Q: The target is a YbjN domain-containing protein from a Thorarchaeota archaeon: MESEQIRTWLELMRLPYEYDEETRTYVTTYDIEGRSVRVLISPNKPEWIKVRVRLGRIDKIPEENQLSVLREMLVQNFELDDVTFSMDDNGVLYSENDIPRSSNLENFHSEMTAVVLGSLTFVREIGPKYGLDEKDLFE

The starting binder is a nanobody, numbered sequentially along its chain: EVQLVESGGGLVQAGGSLRLSCVASGITSNLNFAAWYRQPPGNERDWVATIYRKYTLYADSVKGRFTVSRDNAKNTLYLQMNSLEPEDTATYYCWDHKSKIWGQGTLVTVSS

Where do they meet?

A: Mainly along the target's helical stretch from Glu106 to Glu125, beside an acidic patch from Glu79 to Asp82 and a strand carrying Tyr30 and Ile32. All structures and outcomes here are computed, and experiments might disagree. Each design is compared with the reference, the best so far.

Q: Binder Tyr55 in CDR2 rests on target Leu120 and Arg124, and His97 in CDR3 hydrogen-bonds to target Asp82 and Ser110. Is Y55F/H97D predicted to engage more strongly?

A: No, less strongly, with no reliable pose. Aspartate may be repelled by target Asp82 and Glu111, though the lost hydroxyl could also matter.

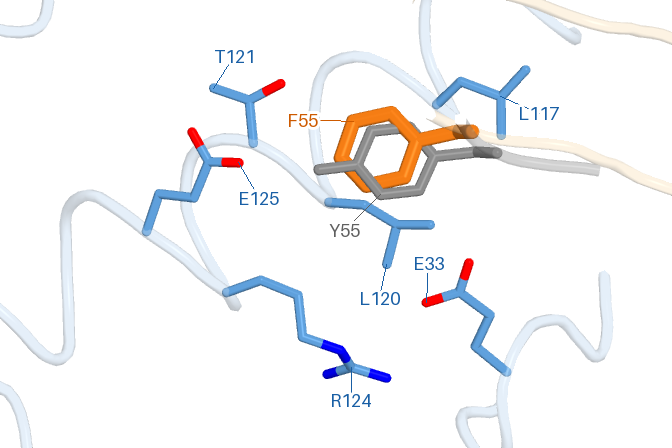
Y55F near target Leu120 and Arg124, with the old side chain gray, the new one orange and target residues blue. These views use one predicted model apiece and draw its polar contacts as dashes; the text counts only contacts that most of the models share.

Q: Binder Phe33 in CDR1 touches target Ala114. Is F33D/H97Y, which also replaces that histidine, likely to hurt binding?

A: No, it probably stays the same. The binder shifts, and Tyr97 lies against target Asp82, Ala114 and Leu117. That packing may offset placing Asp33 near the like charge of target Asp81.

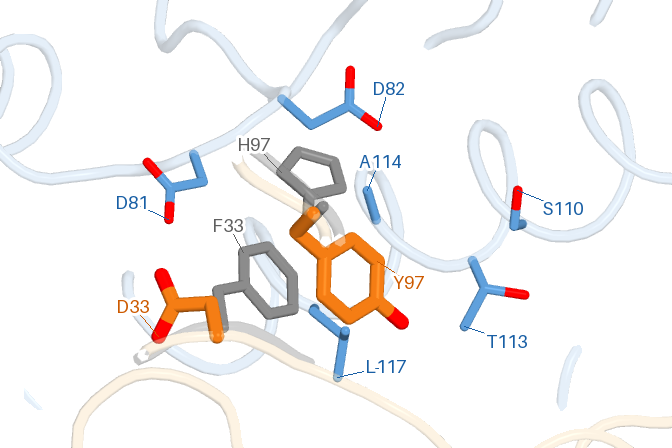
F33D/H97Y near target Asp81, Asp82 and Ala114, with the old binder overlaid on the new pose.

Q: F33P/T50G changes Phe33 and CDR2's Thr50, which grazes target Thr113 and Leu117. How is it categorised?

A: Affinity-reducing in the prediction, with no dependable pose. Proline and glycine remove bulk and may disturb the binder's backbone.

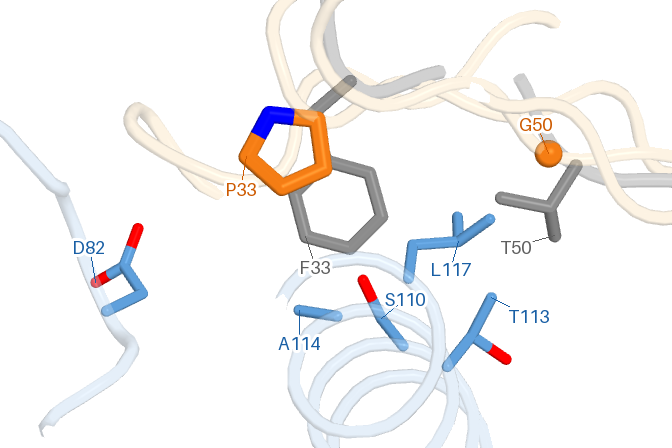
F33P/T50G near target Thr113, Ala114 and Leu117.

Q: In CDR2, Tyr52 covers target Leu117, and Leu57 meets target Tyr30, Ile32 and Thr113. Is Y52D/L57A modelled as tighter or looser?

A: Looser, and its placement is uncertain. Both substitutions presumably strip cover from a largely nonpolar surface.

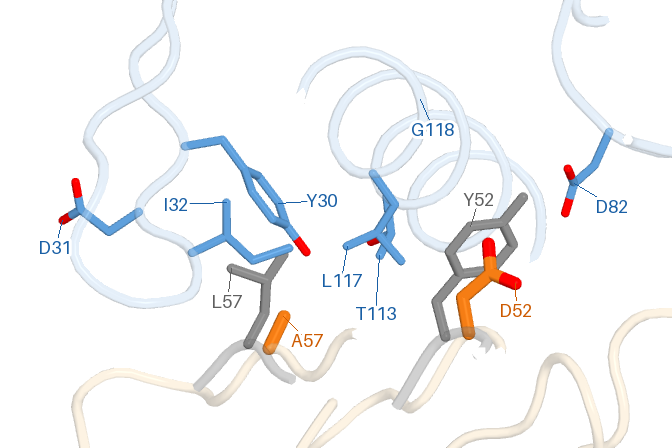
Y52D/L57A near target Tyr30, Ile32 and Leu117.

Q: Y52M/Y55N replaces the tyrosines on target Leu117 and on Leu120 and Arg124. Is stronger engagement expected?

A: Yes, stronger binding is predicted, and this becomes the reference. Met52 reaches target Ala114 as well as Leu117, while Asn55 hydrogen-bonds to target Thr121 and Arg124. A flexible nonpolar chain and a small amide plausibly suit their respective surroundings, but their contributions cannot be separated.

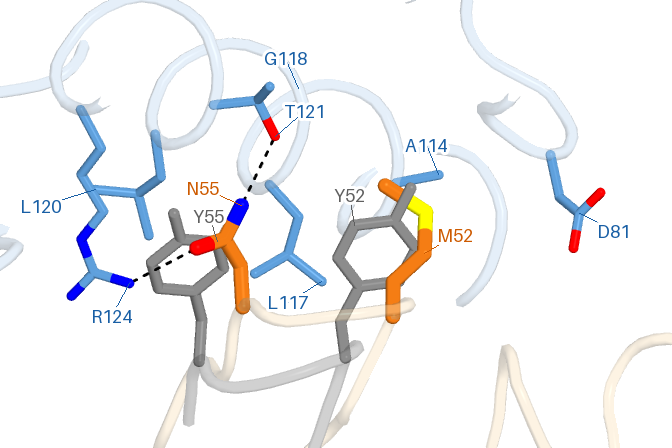
Y52M/Y55N near target Ala114, Leu117, Thr121 and Arg124.

Q: CDR2's Lys54 pairs with target Glu125, and Leu57 sits among target Tyr30, Ile32, Val116 and Leu117. Is K54D/L57T likely to hurt?

A: Yes, it likely hurts badly, and no convincing pose emerges. Aspartate probably turns attraction into repulsion, while threonine offers less nonpolar surface.

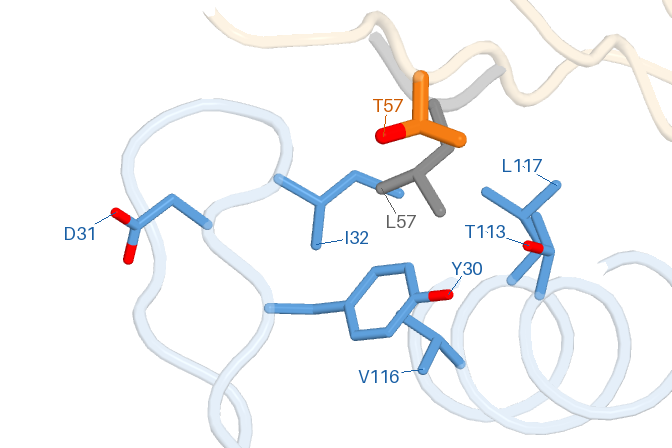
L57T near target Tyr30, Ile32 and Val116.

Q: Asn32 in CDR1 has no steady partner, and Lys100 in CDR3 hydrogen-bonds to target Asn107. Which category fits N32W/K100N?

A: Predicted affinity-reducing. Neither new residue holds a contact, and binder Arg53 loses its salt bridge to target Glu79. Asparagine may be too short to replace the lysine.

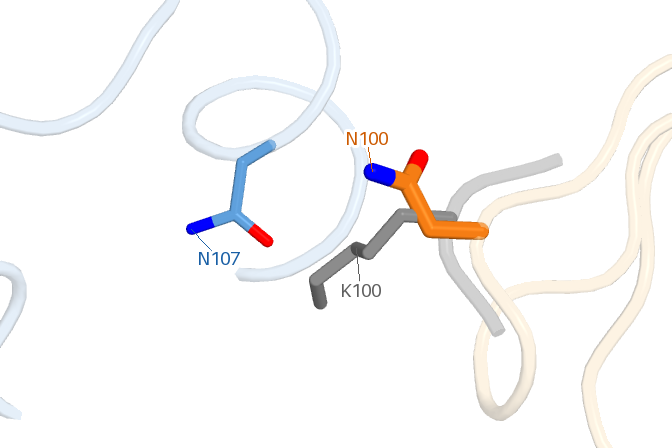
K100N near target Asn107.

Q: Asn55 bonds to target Thr121 and Arg124, while CDR3's Trp95 only brushes target Ser110. Should N55Q/W95N bind more tightly or loosely?

A: Neither; it is predicted to bind about as well. Gln55 bonds to target Arg124 and Glu125, suggesting that either amide can serve. Asn95 has no lasting contact, and the reference stays.

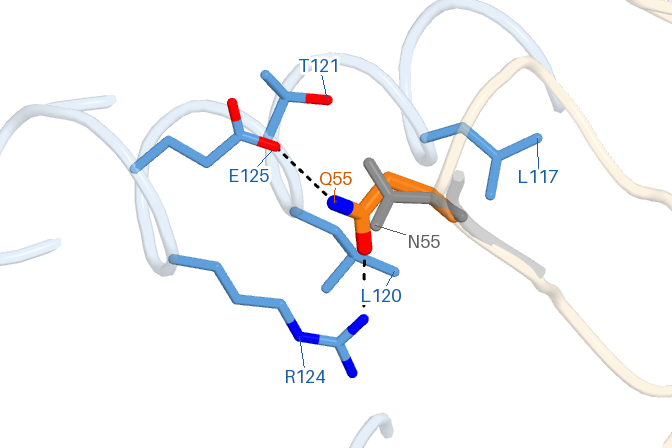
N55Q near target Arg124 and Glu125.

Q: Met52 lies on target Ala114 and Leu117, and Lys100 bonds to target Asn107. Will M52I/K100H engage more strongly in the model?

A: No, far less strongly. Ile52 keeps both partners, while His100 hardly reaches Asn107. Isoleucine's branching might fit poorly, but the contacts do not explain so large a drop.

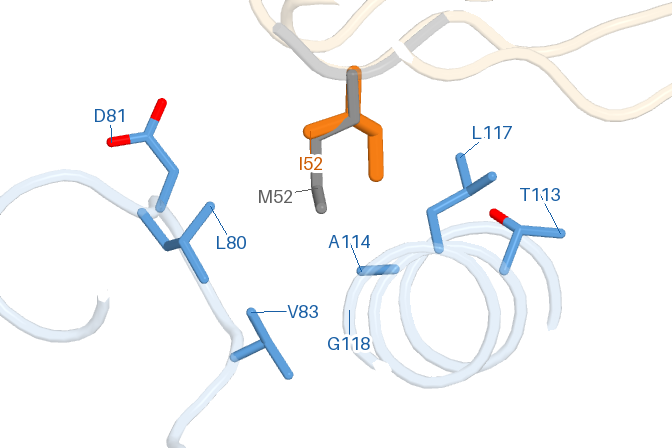
M52I near target Ala114 and Leu117.

Q: L57Y/Y58E replaces the leucine by target Tyr30 and Ile32, plus a CDR2 neighbour without a steady contact. Is it likely to hurt?

A: No, it should help greatly, and it becomes the reference. The pose shifts, and Tyr57 lies along target Leu117, Leu120 and Arg124, hydrogen-bonding to Thr121's side chain and backbone. A ring tipped with a hydroxyl seems suited to this mixed surface. Glu58 finds no steady partner, though an indirect contribution remains possible.

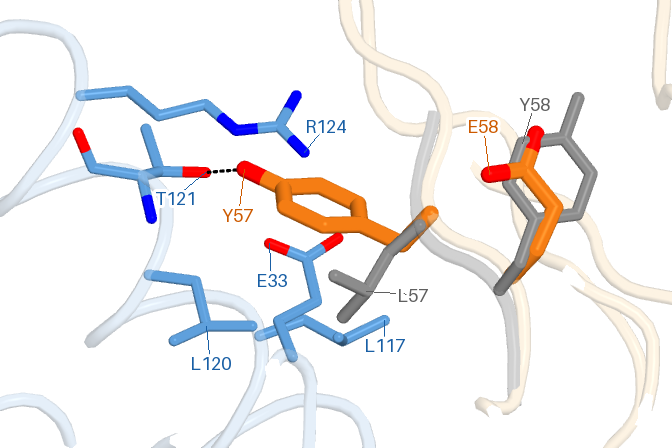
L57Y/Y58E near target Leu120, Thr121 and Arg124, with the old binder overlaid on the new pose.

Q: Asn55 now bonds to target Glu125, and Tyr57 to target Thr121. How is N55Y/Y57L categorised?

A: Strongly affinity-reducing, by prediction. The pose shifts and Leu57 returns to target Tyr30 and Ile32, although Tyr55 still bonds to Glu125. Glu58 remains, so it evidently cannot sustain the gain with these starting residues restored.

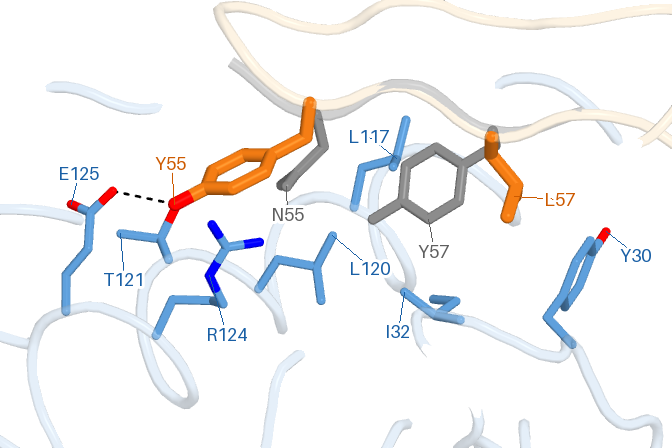
N55Y/Y57L near target Tyr30, Ile32 and Glu125, with the old binder overlaid on the new pose.

Q: Phe33 touches target Asp81 and Ala114, while CDR2's Arg53 bonds to target Gln76 and lies against Glu79 and Leu80. Is F33N/R53Y computed to be tighter or looser?

A: Tighter, making it the reference. Asn33 hydrogen-bonds to target Asp81 and the backbone of Glu79, and Tyr53 rests on Glu79. A neutral hydrogen-bond donor plausibly suits this acidic loop, though either substitution could contribute.

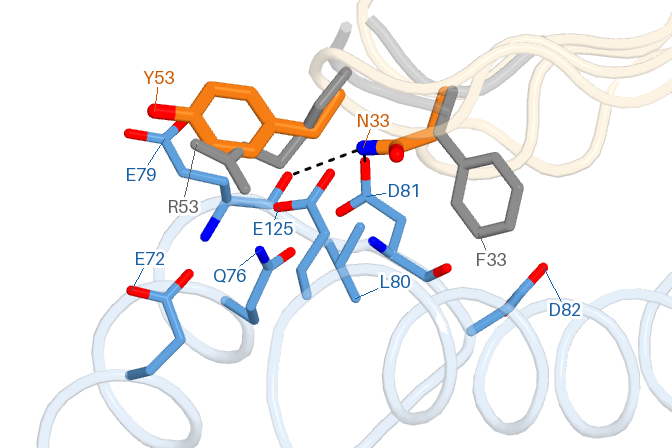
F33N/R53Y near target Glu79, Leu80 and Asp81.

Q: Tyr57 bonds to target Thr121, and His97 to target Asp82. Is Y57N/H97R predicted to engage more strongly?

A: No, much less strongly, with no trustworthy pose. Asparagine probably cannot replace the ring's packing, and arginine may crowd the histidine's place despite its complementary charge.

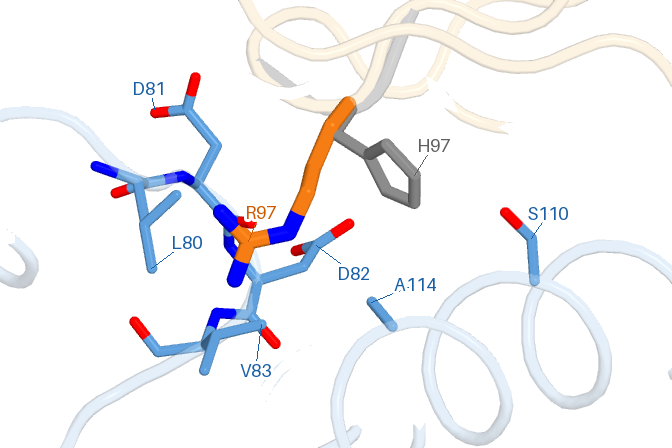
H97R near target Asp81, Asp82 and Ser110, with the variant overlaid on the earlier pose.

Q: Thr50 now sits on target Leu117, and Tyr53 on target Glu79. Is T50Q/Y53F likely to hurt?

A: Yes, it likely does. Both partners are retained, but binder Asn33 loses its bonds to target Asp81's side chain and Glu79's backbone as new bonds form nearby. That rearrangement may be the cost.

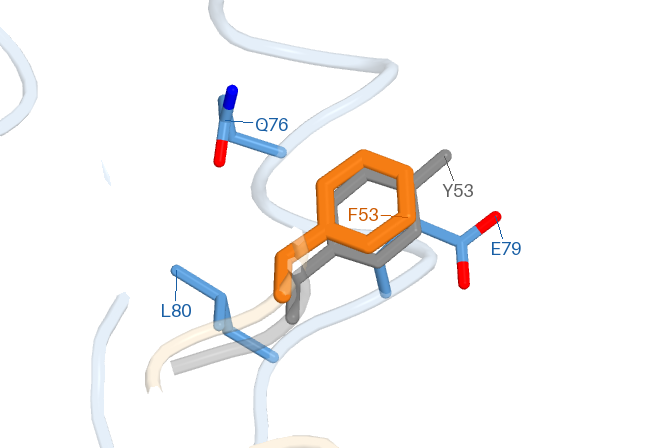
Y53F near target Gln76, Glu79 and Leu80.

Q: Y53N/K98R changes that same tyrosine and CDR3's Lys98, which touches target Asp81. Which category applies?

A: Predicted affinity-neutral, so the reference stays. Asn53 still meets target Glu79, and Arg98 forms a salt bridge with Asp81. Position 53 may not need a ring, unless the bridge masks a loss.

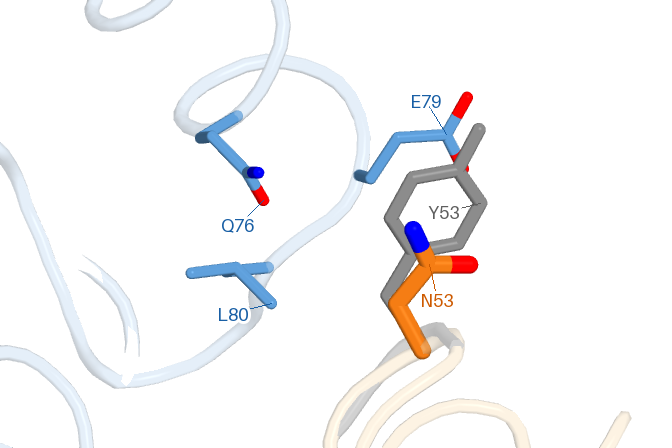
Y53N near target Gln76, Glu79 and Leu80.

Q: Asn33 bonds to target Glu79 and Asp81, and Tyr57 to target Thr121. Is N33K/Y57N expected to be tighter or looser?

A: Far looser in the prediction. The binder shifts, with Lys33 bridging to target Asp81 and Asp82, and Asn57 moving to target Tyr30, Asp31 and Ile32. The salt bridges apparently cannot make up for leaving the helix.

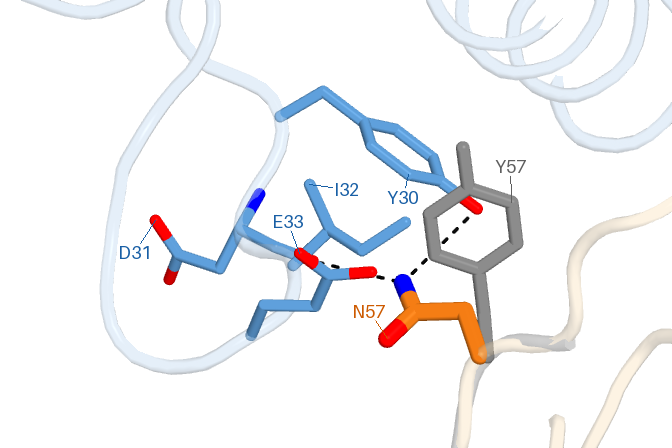
Y57N near target Tyr30, Asp31 and Ile32, with the old binder overlaid on the new pose.

Q: Asn55 bonds to target Arg124 and Glu125, beside Tyr57 on the same helix. Will N55I/Y57R engage more strongly in the model?

A: No, far less strongly, and the pose is unresolved. Isoleucine's side chain cannot hydrogen-bond, and arginine may be repelled by target Arg124.

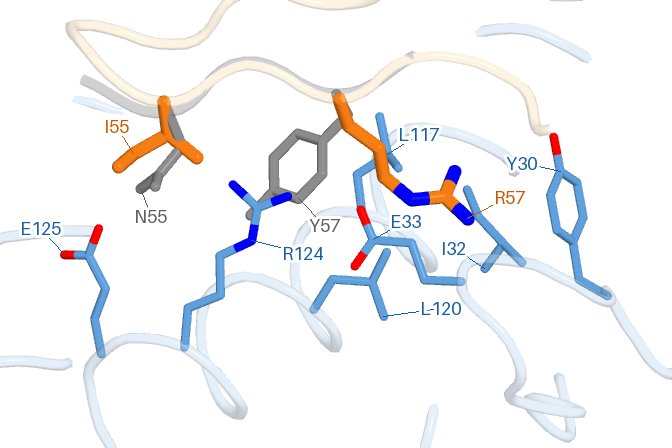
N55I/Y57R near target Leu120, Arg124 and Glu125, with the variant overlaid on the earlier pose.

Q: Tyr57 covers target Leu117 and Leu120, and Lys98 touches target Asp81. Is Y57D/K98N likely to hurt?

A: Yes, it likely hurts severely, leaving no credible pose. Aspartate probably suits the leucines poorly, and a positive charge beside the acidic loop is lost too.

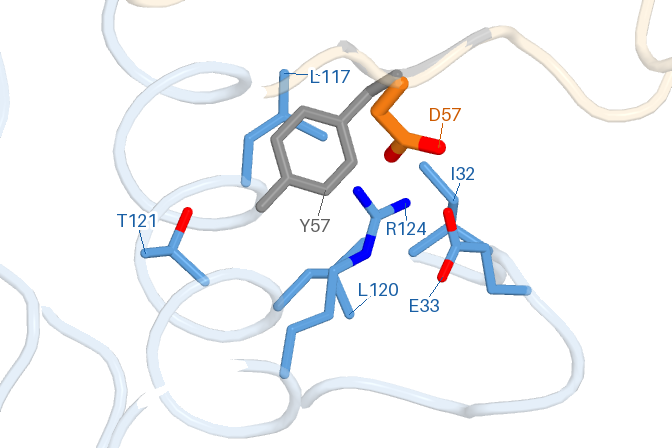
Y57D near target Leu117, Leu120 and Thr121, with the variant overlaid on the earlier pose.

Q: Which design is best overall?

A: The one carrying F33N/Y52M/R53Y/Y55N/L57Y/Y58E, predicted to bind far better than the start, with a confidently modelled interface: EVQLVESGGGLVQAGGSLRLSCVASGITSNLNNAAWYRQPPGNERDWVATIMYKNTYEADSVKGRFTVSRDNAKNTLYLQMNSLEPEDTATYYCWDHKSKIWGQGTLVTVSS

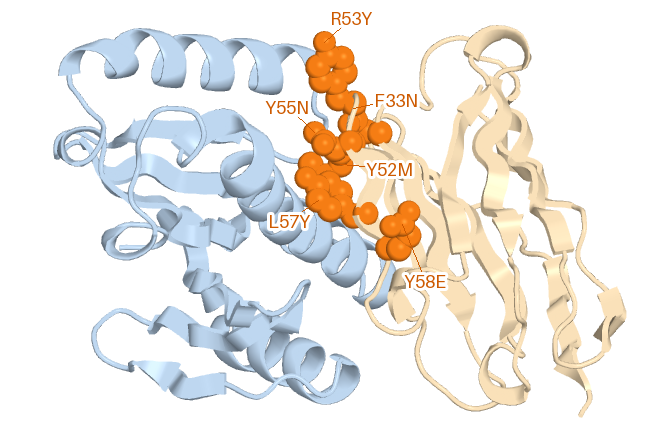
The final complex, with the target pale blue, the binder pale orange and side chains that differ from the start as orange spheres.

Q: What does this target want from a binder?

A: The predictions favor tyrosine at binder position 57, covering target Leu117 and Leu120 while bonding to Thr121. Around it, they favor methionine at 52 over target Leu80 and Leu117, and an amide at 55 for target Arg124 and Glu125.

At the target's acidic patch, they favor Asn33, His97 and positive charges at 98 and 100, while position 53 appears more tolerant. Binder framework residues Tyr37, Arg45, Trp47 and Trp102 also line the helix, but remain untested.

They disfavor small or charged replacements at 57, aspartate at 52, 54 or 97, and shortening Lys100. Since every substitution comes paired with another, these single-position preferences are inferences.